# Tuning a nanobody against a CENP-V/GFA domain protein

The target is a CENP-V/GFA domain-containing protein from Pseudomonadota, or possibly one domain of it: MKRHIGSCSCGEIEFCFENDPINSIFCYCKACQALTGSDKWFGVWVPKDNFNFTKGTPSSYTRKGNSSQNVNYLFCGKCSTAVCAEITAGNFYSVSATALQNNEFQPRMSIYASSAPSWATFPSGLPTFDTLPPGMGG

The starting binder is a 118-residue nanobody: EVQLVESGGGLVQPGRSLTLSCAASGFDLYYYIVGWYRQAPGKQRELVAAILFDSTKYADSVKGRFTISRDNAKNSIYLQMNSLRPEDTALYYCARRDLFRRGKPDVWGQGTQVTVSS

Computed backbone of the complex, before any changes:
């Protein structure tokens, strides 16, 4: 079994997840732009059953997602690091790739590319979807 | 047209192995939750194993004995069933589900019978 560990910038929040993630995805939607102050969020998608907070209790903020189901942002209340987003529509956490302690995940596709700002670029060689691929609501 | 076609079922003795195959046509199975379900006589259909991208899930009753896998080039999934027991006897179905559309799978195969008996 493979175990992956991460934390917020200040160390007050720690988490882990077990086994392989579902996927590793660049999301260019408007909400992700607002969350990051950039063109995208790099999320590692982890089944909720495989994910645990191991230190501290994150702060939360809830918004409606594109499916009209809740998206719950989980972040450090002290240092503001966005740790993950709970995607209730798919029953998984989208974990910040950069909150993980190692760099073993690479993006495997881009989603919501039609929402990207005009200055964004999309890595060549990745499948790129205007919204979502067929089996993921698209 | 969208289809899933199972094969590989049969009659086997307890303790032996079988491999089931499911070929998809009309769609790319890589982007869907795809998996194996089984229905024993008089029982409800239950999930056995599922795969989505790099993630797999198994029913507790088959963990350690069954393995799901995917061959993207052949647009197919497989179920390797080891250490078979009489209680694994069932009609086995391949099915797909959209990650964000709740509910049961929207496309099913016709099923392949597995019978484990002396």
């Amino acid at each position: 079994m493979k175990r992956h560990i991460g934390s917020c910038s200040c160390g007050e929040i720690e988490f882990c997840f077990e086994n392989d993630p579902i996927n590793s995805i660049f999301c260019y939607c408007k909400a992700c732009q607002a969350l990051t102050g950039s063109d995208k969020w790099f999320g590692v998608w982890v089944p909720k059953d495989n994910f645990n907070f191991t230190k501290g209790t994150p702060s939360s903020y809830t918004r409606k997602g594109n499916s009209s189901q809740n998206v719950n942002y989980l972040f450090c209340g002290k240092c503001s690091t966005a740790v993950c987003a709970e995607i209730t529509a798919g029953n998984f956490y989208s974990v910040s790739a950069t909150a993980l302690q190692n760099n073993e995940f690479q993006p495997r596709m881009s989603i919501y590319a039609s929402s990207a700002p005009s200055w964004a670029t999309f890595p060549s060689g990745l499948p790129t979807f205007d919204t979502l691929p067929p089996g993921m609501g698209g | 047209e969208v289809q899933l076609v199972e094969s590989g079922g049969g009659l086997v003795q307890p303790g032996r192995s079988l491999t089931l195959s499911c070929a998809a046509s009309g769609f790319d199975l890589y982007y869907y939750i795809v998996g194996w379900y089984r229905q024993a006589p008089g029982k409800q259909r239950e999930l056995v194993a599922a795969i989505l991208f790099d993630s797999t899930k198994y029913a507790d009753s088959v963990k350690g004995r069954f393995t799901i896998s995917r061959d993207n080039a052949k647009n197919s999934i497989y179920l390797q069933m080891n250490s078979l027991r009489p209680e694994d006897t069932a009609l086995y179905y391949c099915a797909r589900r959209d990650l964000f559309r709740r509910g049961k799978p929207d496309v099913w195969g016709q099923g392949t019978q597995v019978t484990v008996s002396s």

The site on the target includes strand residues I22, N23, W45, I87, N91, F92 and M109, a helical stretch from T88 to G90, and loop residues such as R108, F129 and the run from P133 to G137. The nanobody meets it with Y30 to Y32 in CDR1, L52 to S55 in CDR2, and D98, L99, F100 and R102 in CDR3. Numbering runs straight along each chain and follows no antibody scheme.

Every structure and binding change here is computed, and none is measured. Each step makes one swap in the working design, meaning the best nanobody so far, and is judged against it. Only a swap that improves on it is carried forward.

1. Modeling suggests that, with F to N at position 100, the binder loses much of its affinity. F100 lies against the target's A89, G90, F92, L132 and M136, a largely nonpolar patch. With asparagine, the model cannot place the nanobody reliably, so there are no new contacts to read. A small polar amide is probably a poor match for so greasy a surface.

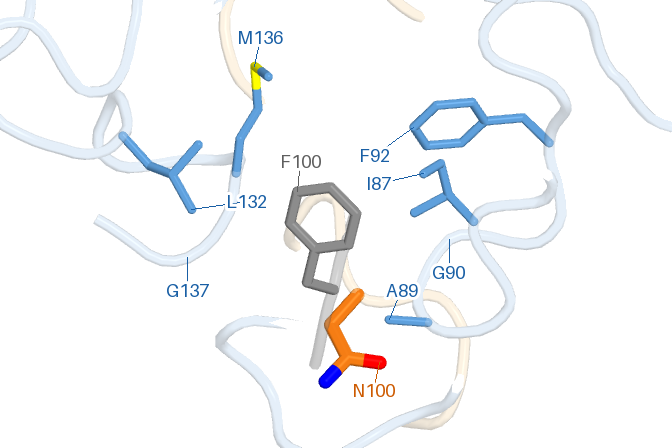
F to N at position 100, laid onto the earlier design's pose, with the old side chain in gray, the new one in orange, and target residues including A89, F92 and M136 in blue. In every panel, a dashed line is a polar contact in that particular model; the discussion ignores those that don't recur across predictions.

2. With L to S at position 99, the binder is predicted to grip the target far worse. L99 rests on the target's W45 and M136, and its backbone hydrogen bonds to that of target G135. The serine variant has no dependable bound structure. Serine could in principle make the same backbone bond, so the missing hydrophobic side chain is the likelier cause.

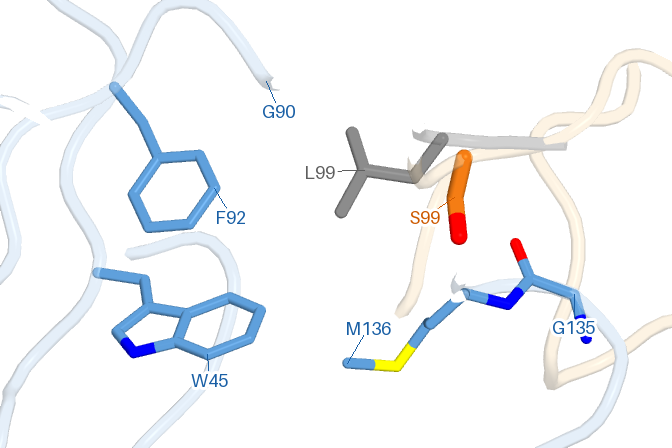
L to S at position 99, laid onto the earlier design's pose near target W45, G135 and M136.

3. The short version for Y to F at position 31: worse predicted binding. Y31 touches the target's M109, F129 and P133, while phenylalanine keeps F129 and P133 but loses M109. The side chains differ only by a hydroxyl, which may extend the ring's reach or help position it.

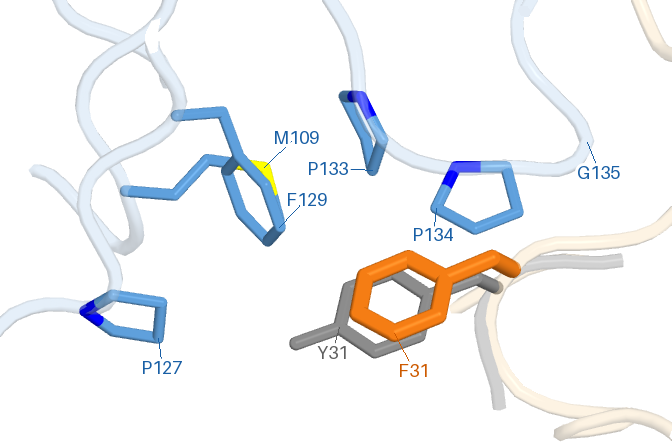
Y to F at position 31, with target M109, F129 and P133.

4. On swapping F to R at position 53, modeled affinity falls sharply. F53 sits among the target's I22, N23, M109 and M136, and the arginine variant yields no trustworthy pose. A long, charged side chain would plausibly be costly to bury among these mostly nonpolar neighbors.

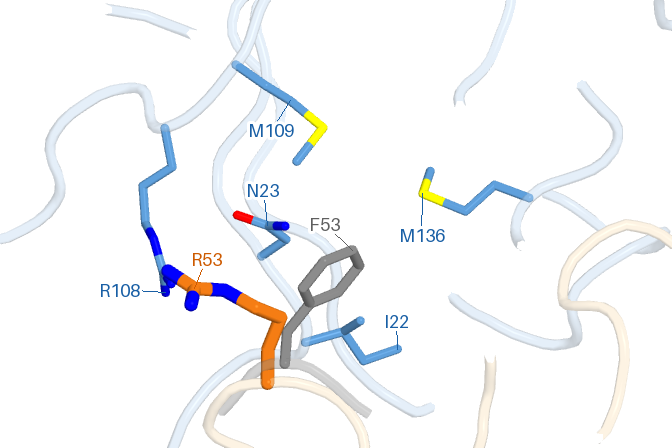
F to R at position 53, laid onto the earlier design's pose near target I22, N23, M109 and M136.

5. With S to A at position 55, the expected grip is worse. Serine and alanine both lean on the target's I22, so the contacts do not explain the drop.

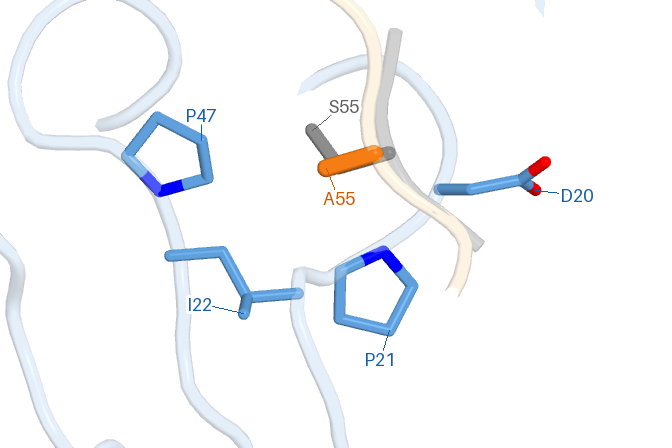
S to A at position 55, with target D20, P21, I22 and P47.

6. For F to T at position 100, the prediction is much worse binding. The ring that covers the target's A89, G90, F92, L132 and M136 is gone, and the model finds no convincing way to seat the variant. Like asparagine, threonine is probably too short and too polar for this patch.

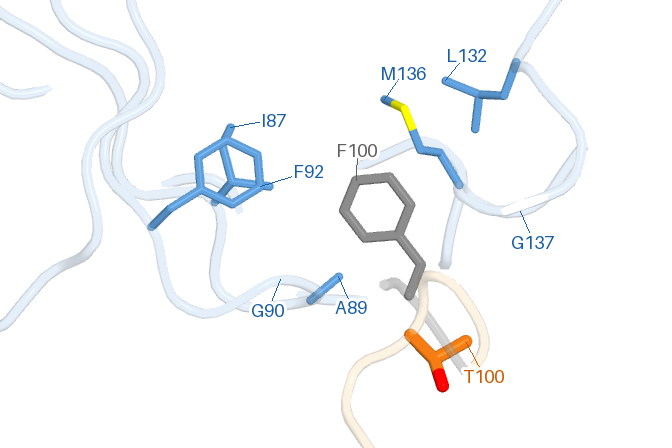
F to T at position 100, laid onto the earlier design's pose near target A89, F92 and M136.

7. Modeling suggests that, with L to I at position 52, the binder gains affinity. Both residues contact the target's I22, but over in CDR3 the binder's L99 now also reaches target F92. Isoleucine branches closer to the backbone, which may subtly change how the loops settle. This variant becomes the working design.

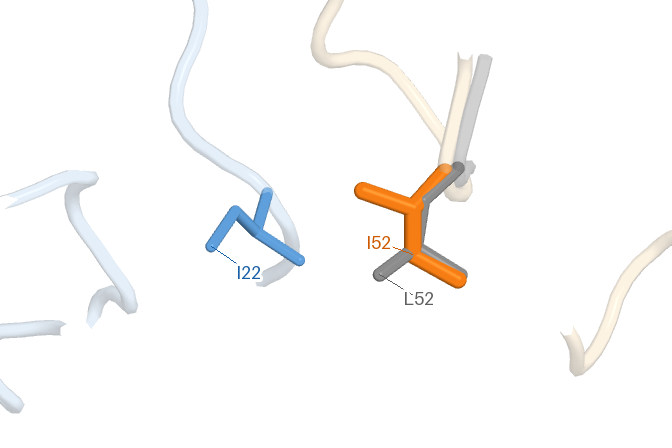
L to I at position 52, with target I22.

8. With Y to Q at position 30, the binder is predicted to grip better. Y30 hydrogen bonds to the target's R108, whereas glutamine makes no lasting contact with the target. Next door, the binder's Y31 picks up target M136. Giving up the bond may let CDR1 sit more favorably, and the swap joins the working design.

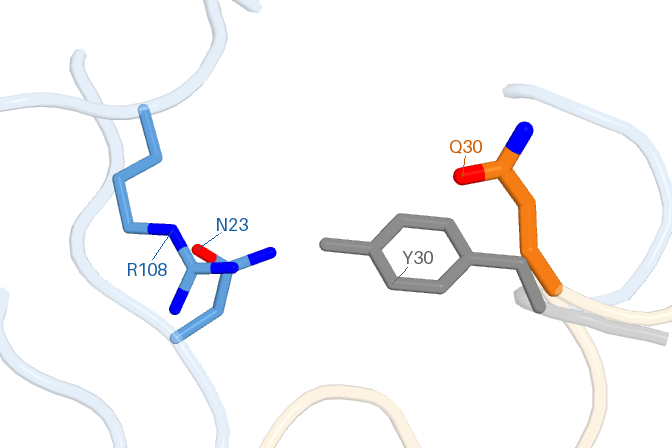
Y to Q at position 30, with target N23 and R108.

9. The short version for F to Y at position 53: weaker binding in the model. Tyrosine keeps the ring's contacts with target I22, N23 and M136 and adds M109. Elsewhere, the binder's Y31 trades target M136 for P134, and its F100 loses touch with target I87. Making room for the hydroxyl may disturb packing across the interface.

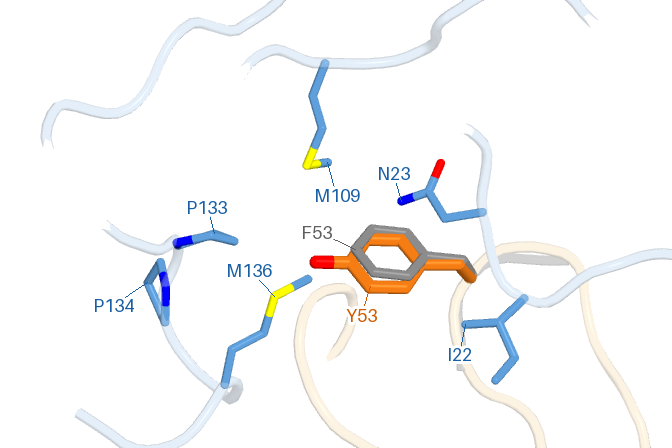
F to Y at position 53, with target I22, N23, M109 and M136.

10. On swapping D to G at position 54, computed affinity drops steeply. Glycine keeps the backbone hydrogen bond to target I22 but cannot replace aspartate's salt bridge with target R108. The binder's Y31 also slips off target P133 and M136, and its F53 off target N23. The charge pair may help hold this side of the interface in place, and glycine's flexibility could add to the cost.

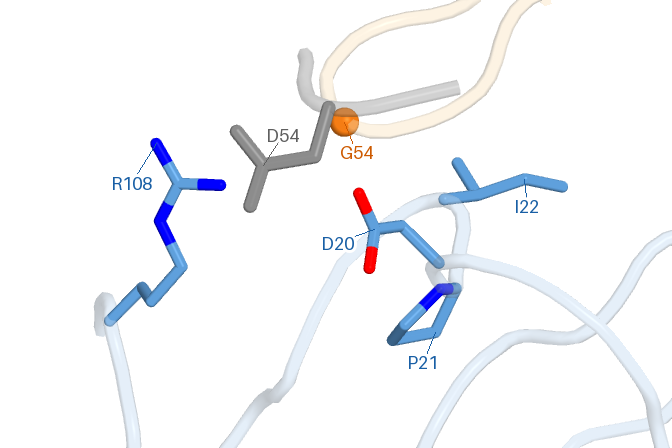
D to G at position 54, with target I22 and R108.

11. With D to L at position 98, the predicted grip is far worse. D98 lies along the target's G135 and M136 and hydrogen bonds to the backbone of G137. Leucine retains only the G135 contact, while the binder's Y31 loses target M136 and its F100 loses target I87. This stretch of target backbone seems to need a polar partner.

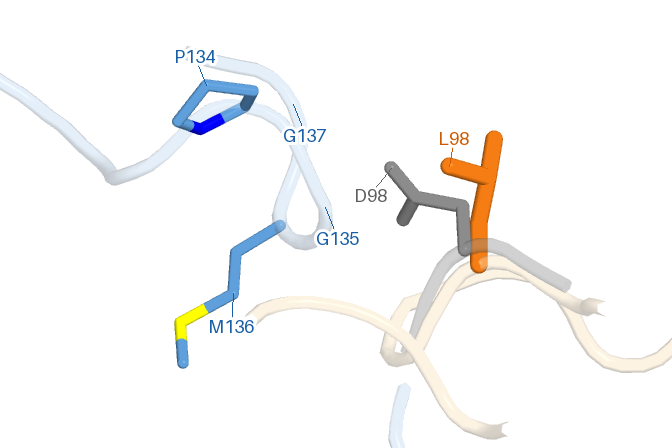
D to L at position 98, with target G135, M136 and G137.

12. For Y to R at position 31, the forecast is much weaker binding. In the working design, Y31 nestles against the target's F129, P133 and M136. The arginine variant's pose is too uncertain to interpret, but a flexible, charged chain is probably a poor substitute for a flat ring on this nonpolar surface.

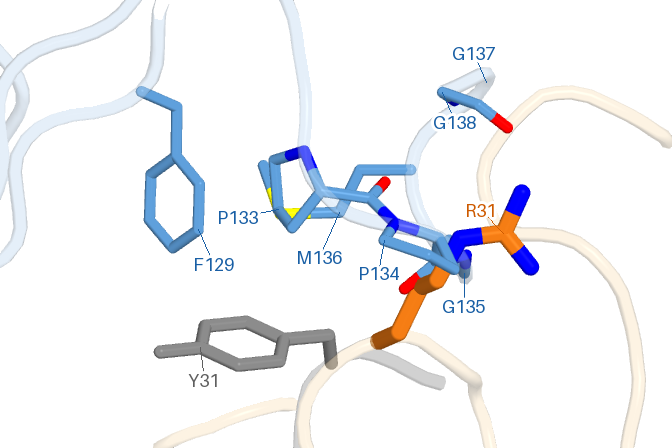
Y to R at position 31, laid onto the earlier design's pose near target F129, P133 and M136.

13. Modeling suggests that, with F to M at position 100, the binder gains affinity. By this step, F100 contacts the target's W45, I87, A89, G90, F92 and M136. Methionine gives up G90, keeps the rest and reaches target G137, although the binder's L99 loses target M136. Set beside asparagine and threonine, this suggests that the patch needs nonpolar bulk and that a flexible chain can fit it better than a ring. M100 enters the working design.

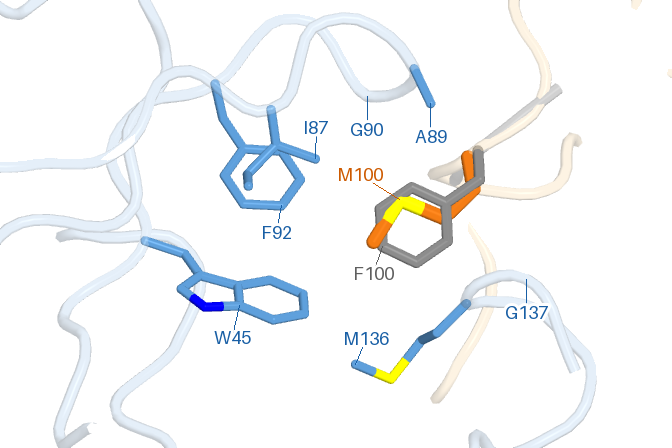
F to M at position 100, with target W45, I87, A89, F92, M136 and G137.

14. With D to I at position 54, the binder is expected to grip far worse. Isoleucine keeps the backbone bond to target I22 and presses against the target's P21, I22, N23 and R108, but the salt bridge is gone. The binder's Y31 shifts from target M136 to M109, and its F53 loses target N23. Since glycine also costs heavily here, the negative charge is the likely common factor, and added packing does not appear to replace it.

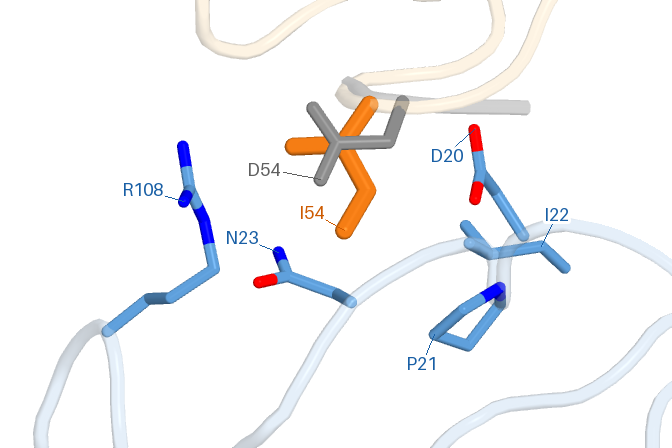
D to I at position 54, with target P21, I22, N23 and R108.

15. The short version for D to S at position 98: worse predicted binding. D98 now hydrogen bonds to the target backbone at G135 and G137 and lies against G135 and M136. Serine keeps just the bond to G135. The loss is milder than with leucine, which fits the idea that a small polar group does part of aspartate's job.

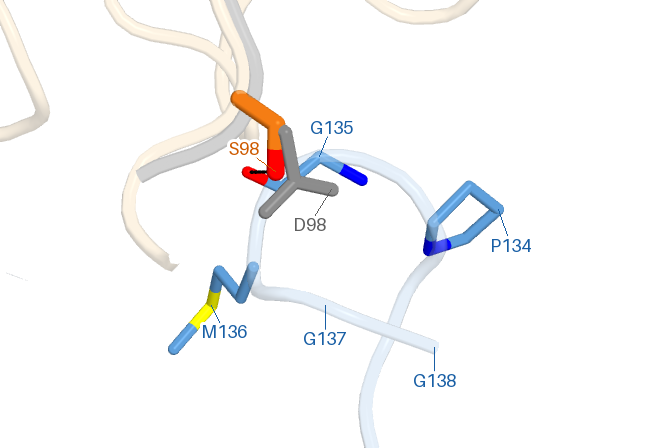
D to S at position 98, with target G135, M136 and G137.

16. On swapping F to N at position 53, the binder loses affinity in the model. The ring's packing against target I22, N23 and M136 gives way to hydrogen bonds with the I22 backbone and with target R108, which asparagine also leans on. The binder's Y31 gains target M109 and its D54 gains target D20, but D54 and D98 lose their bonds to the target backbone at I22 and G135, respectively. The binder's R70 also ends up near the like-charged target R108. The new polar contacts apparently fail to cover these costs.

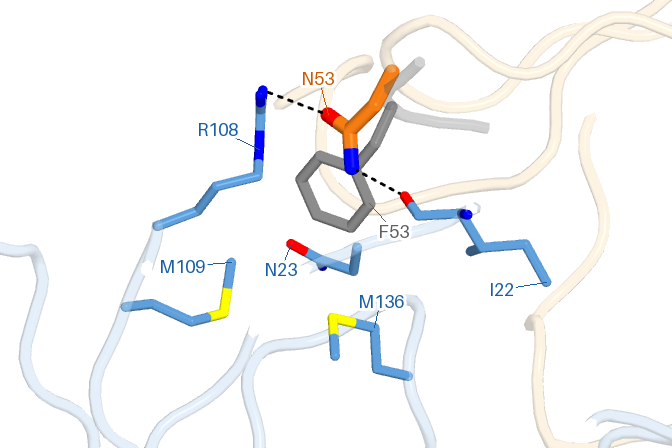
F to N at position 53, with target I22, N23, R108 and M136.

17. With I to V at position 52, the predicted grip is about the same. Valine still touches target I22. The binder's L99 regains target M136, and its R102 trades a hydrogen bond to target N91 for contact with target A89. Valine shares isoleucine's branching next to the backbone, which may be why it serves about as well. The working design keeps I52.

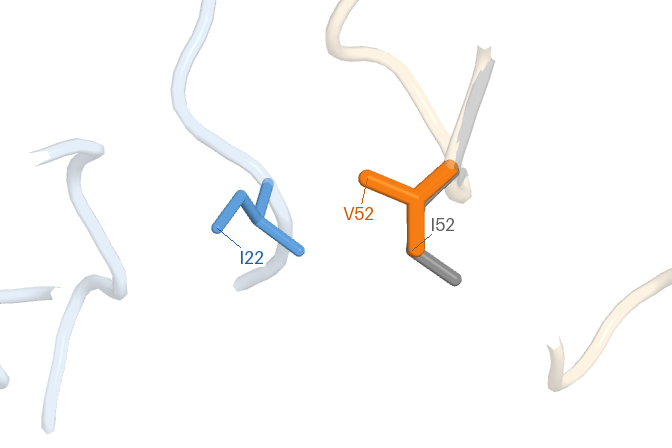
I to V at position 52, with target I22.

18. For I to L at position 52, the prediction is weaker binding. Leucine touches target M136 as well as I22, but the binder's D54 loses its backbone bond to target I22. This agrees with steps 7 and 17 and suggests that the branch point matters more here than size. I52 stays.

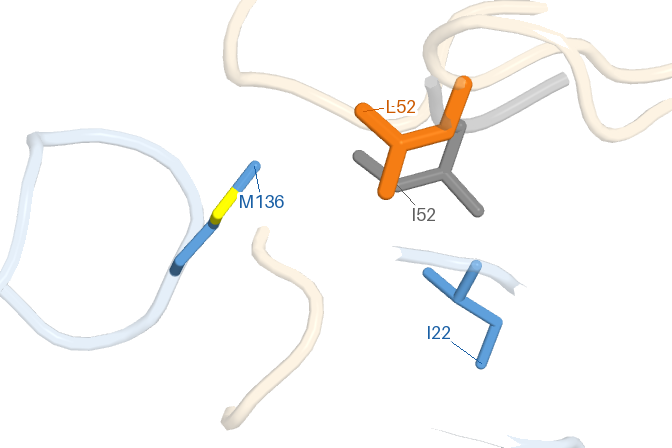
I to L at position 52, with target I22 and M136.

The best design overall comes from step 13 and combines Y to Q at position 30, L to I at position 52 and F to M at position 100. It is predicted to bind far better than the starting nanobody, and its interface is modeled with confidence.

Its sequence is: EVQLVESGGGLVQPGRSLTLSCAASGFDLQYYIVGWYRQAPGKQRELVAAIIFDSTKYADSVKGRFTISRDNAKNSIYLQMNSLRPEDTALYYCARRDLMRRGKPDVWGQGTQVTVSS

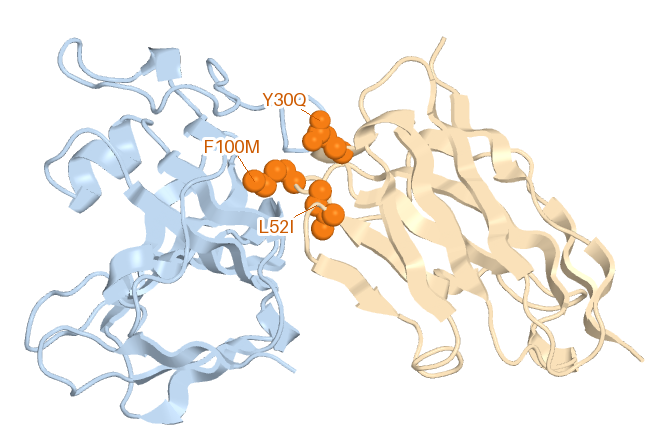
The whole final complex, with the target in pale blue, the binder in pale orange and the side chains that differ from the start as orange spheres.

For this target, the predictions favor a binder that gathers hydrophobic side chains around the target's M136 and the nearby W45 and F92. On the binder, that means leucine at 99 and a sizable nonpolar residue at 100, with methionine ahead of phenylalanine. It also means specific rings, tyrosine at 31 and phenylalanine at 53, since even removing or adding a hydroxyl lowers predicted binding. Beside target I22, the model prefers isoleucine or valine to leucine at 52, and serine to alanine at 55. Position 30 appears to need no direct contact, with glutamine ahead of tyrosine.

The favored polar anchors are the binder's aspartates: D54 pairs with target R108, and D98 holds the target backbone at G135 and G137. The predictions argue against trading either for a hydrophobic or a small neutral residue, against arginine at 31 or 53, and against small polar side chains at 53, 99 or 100.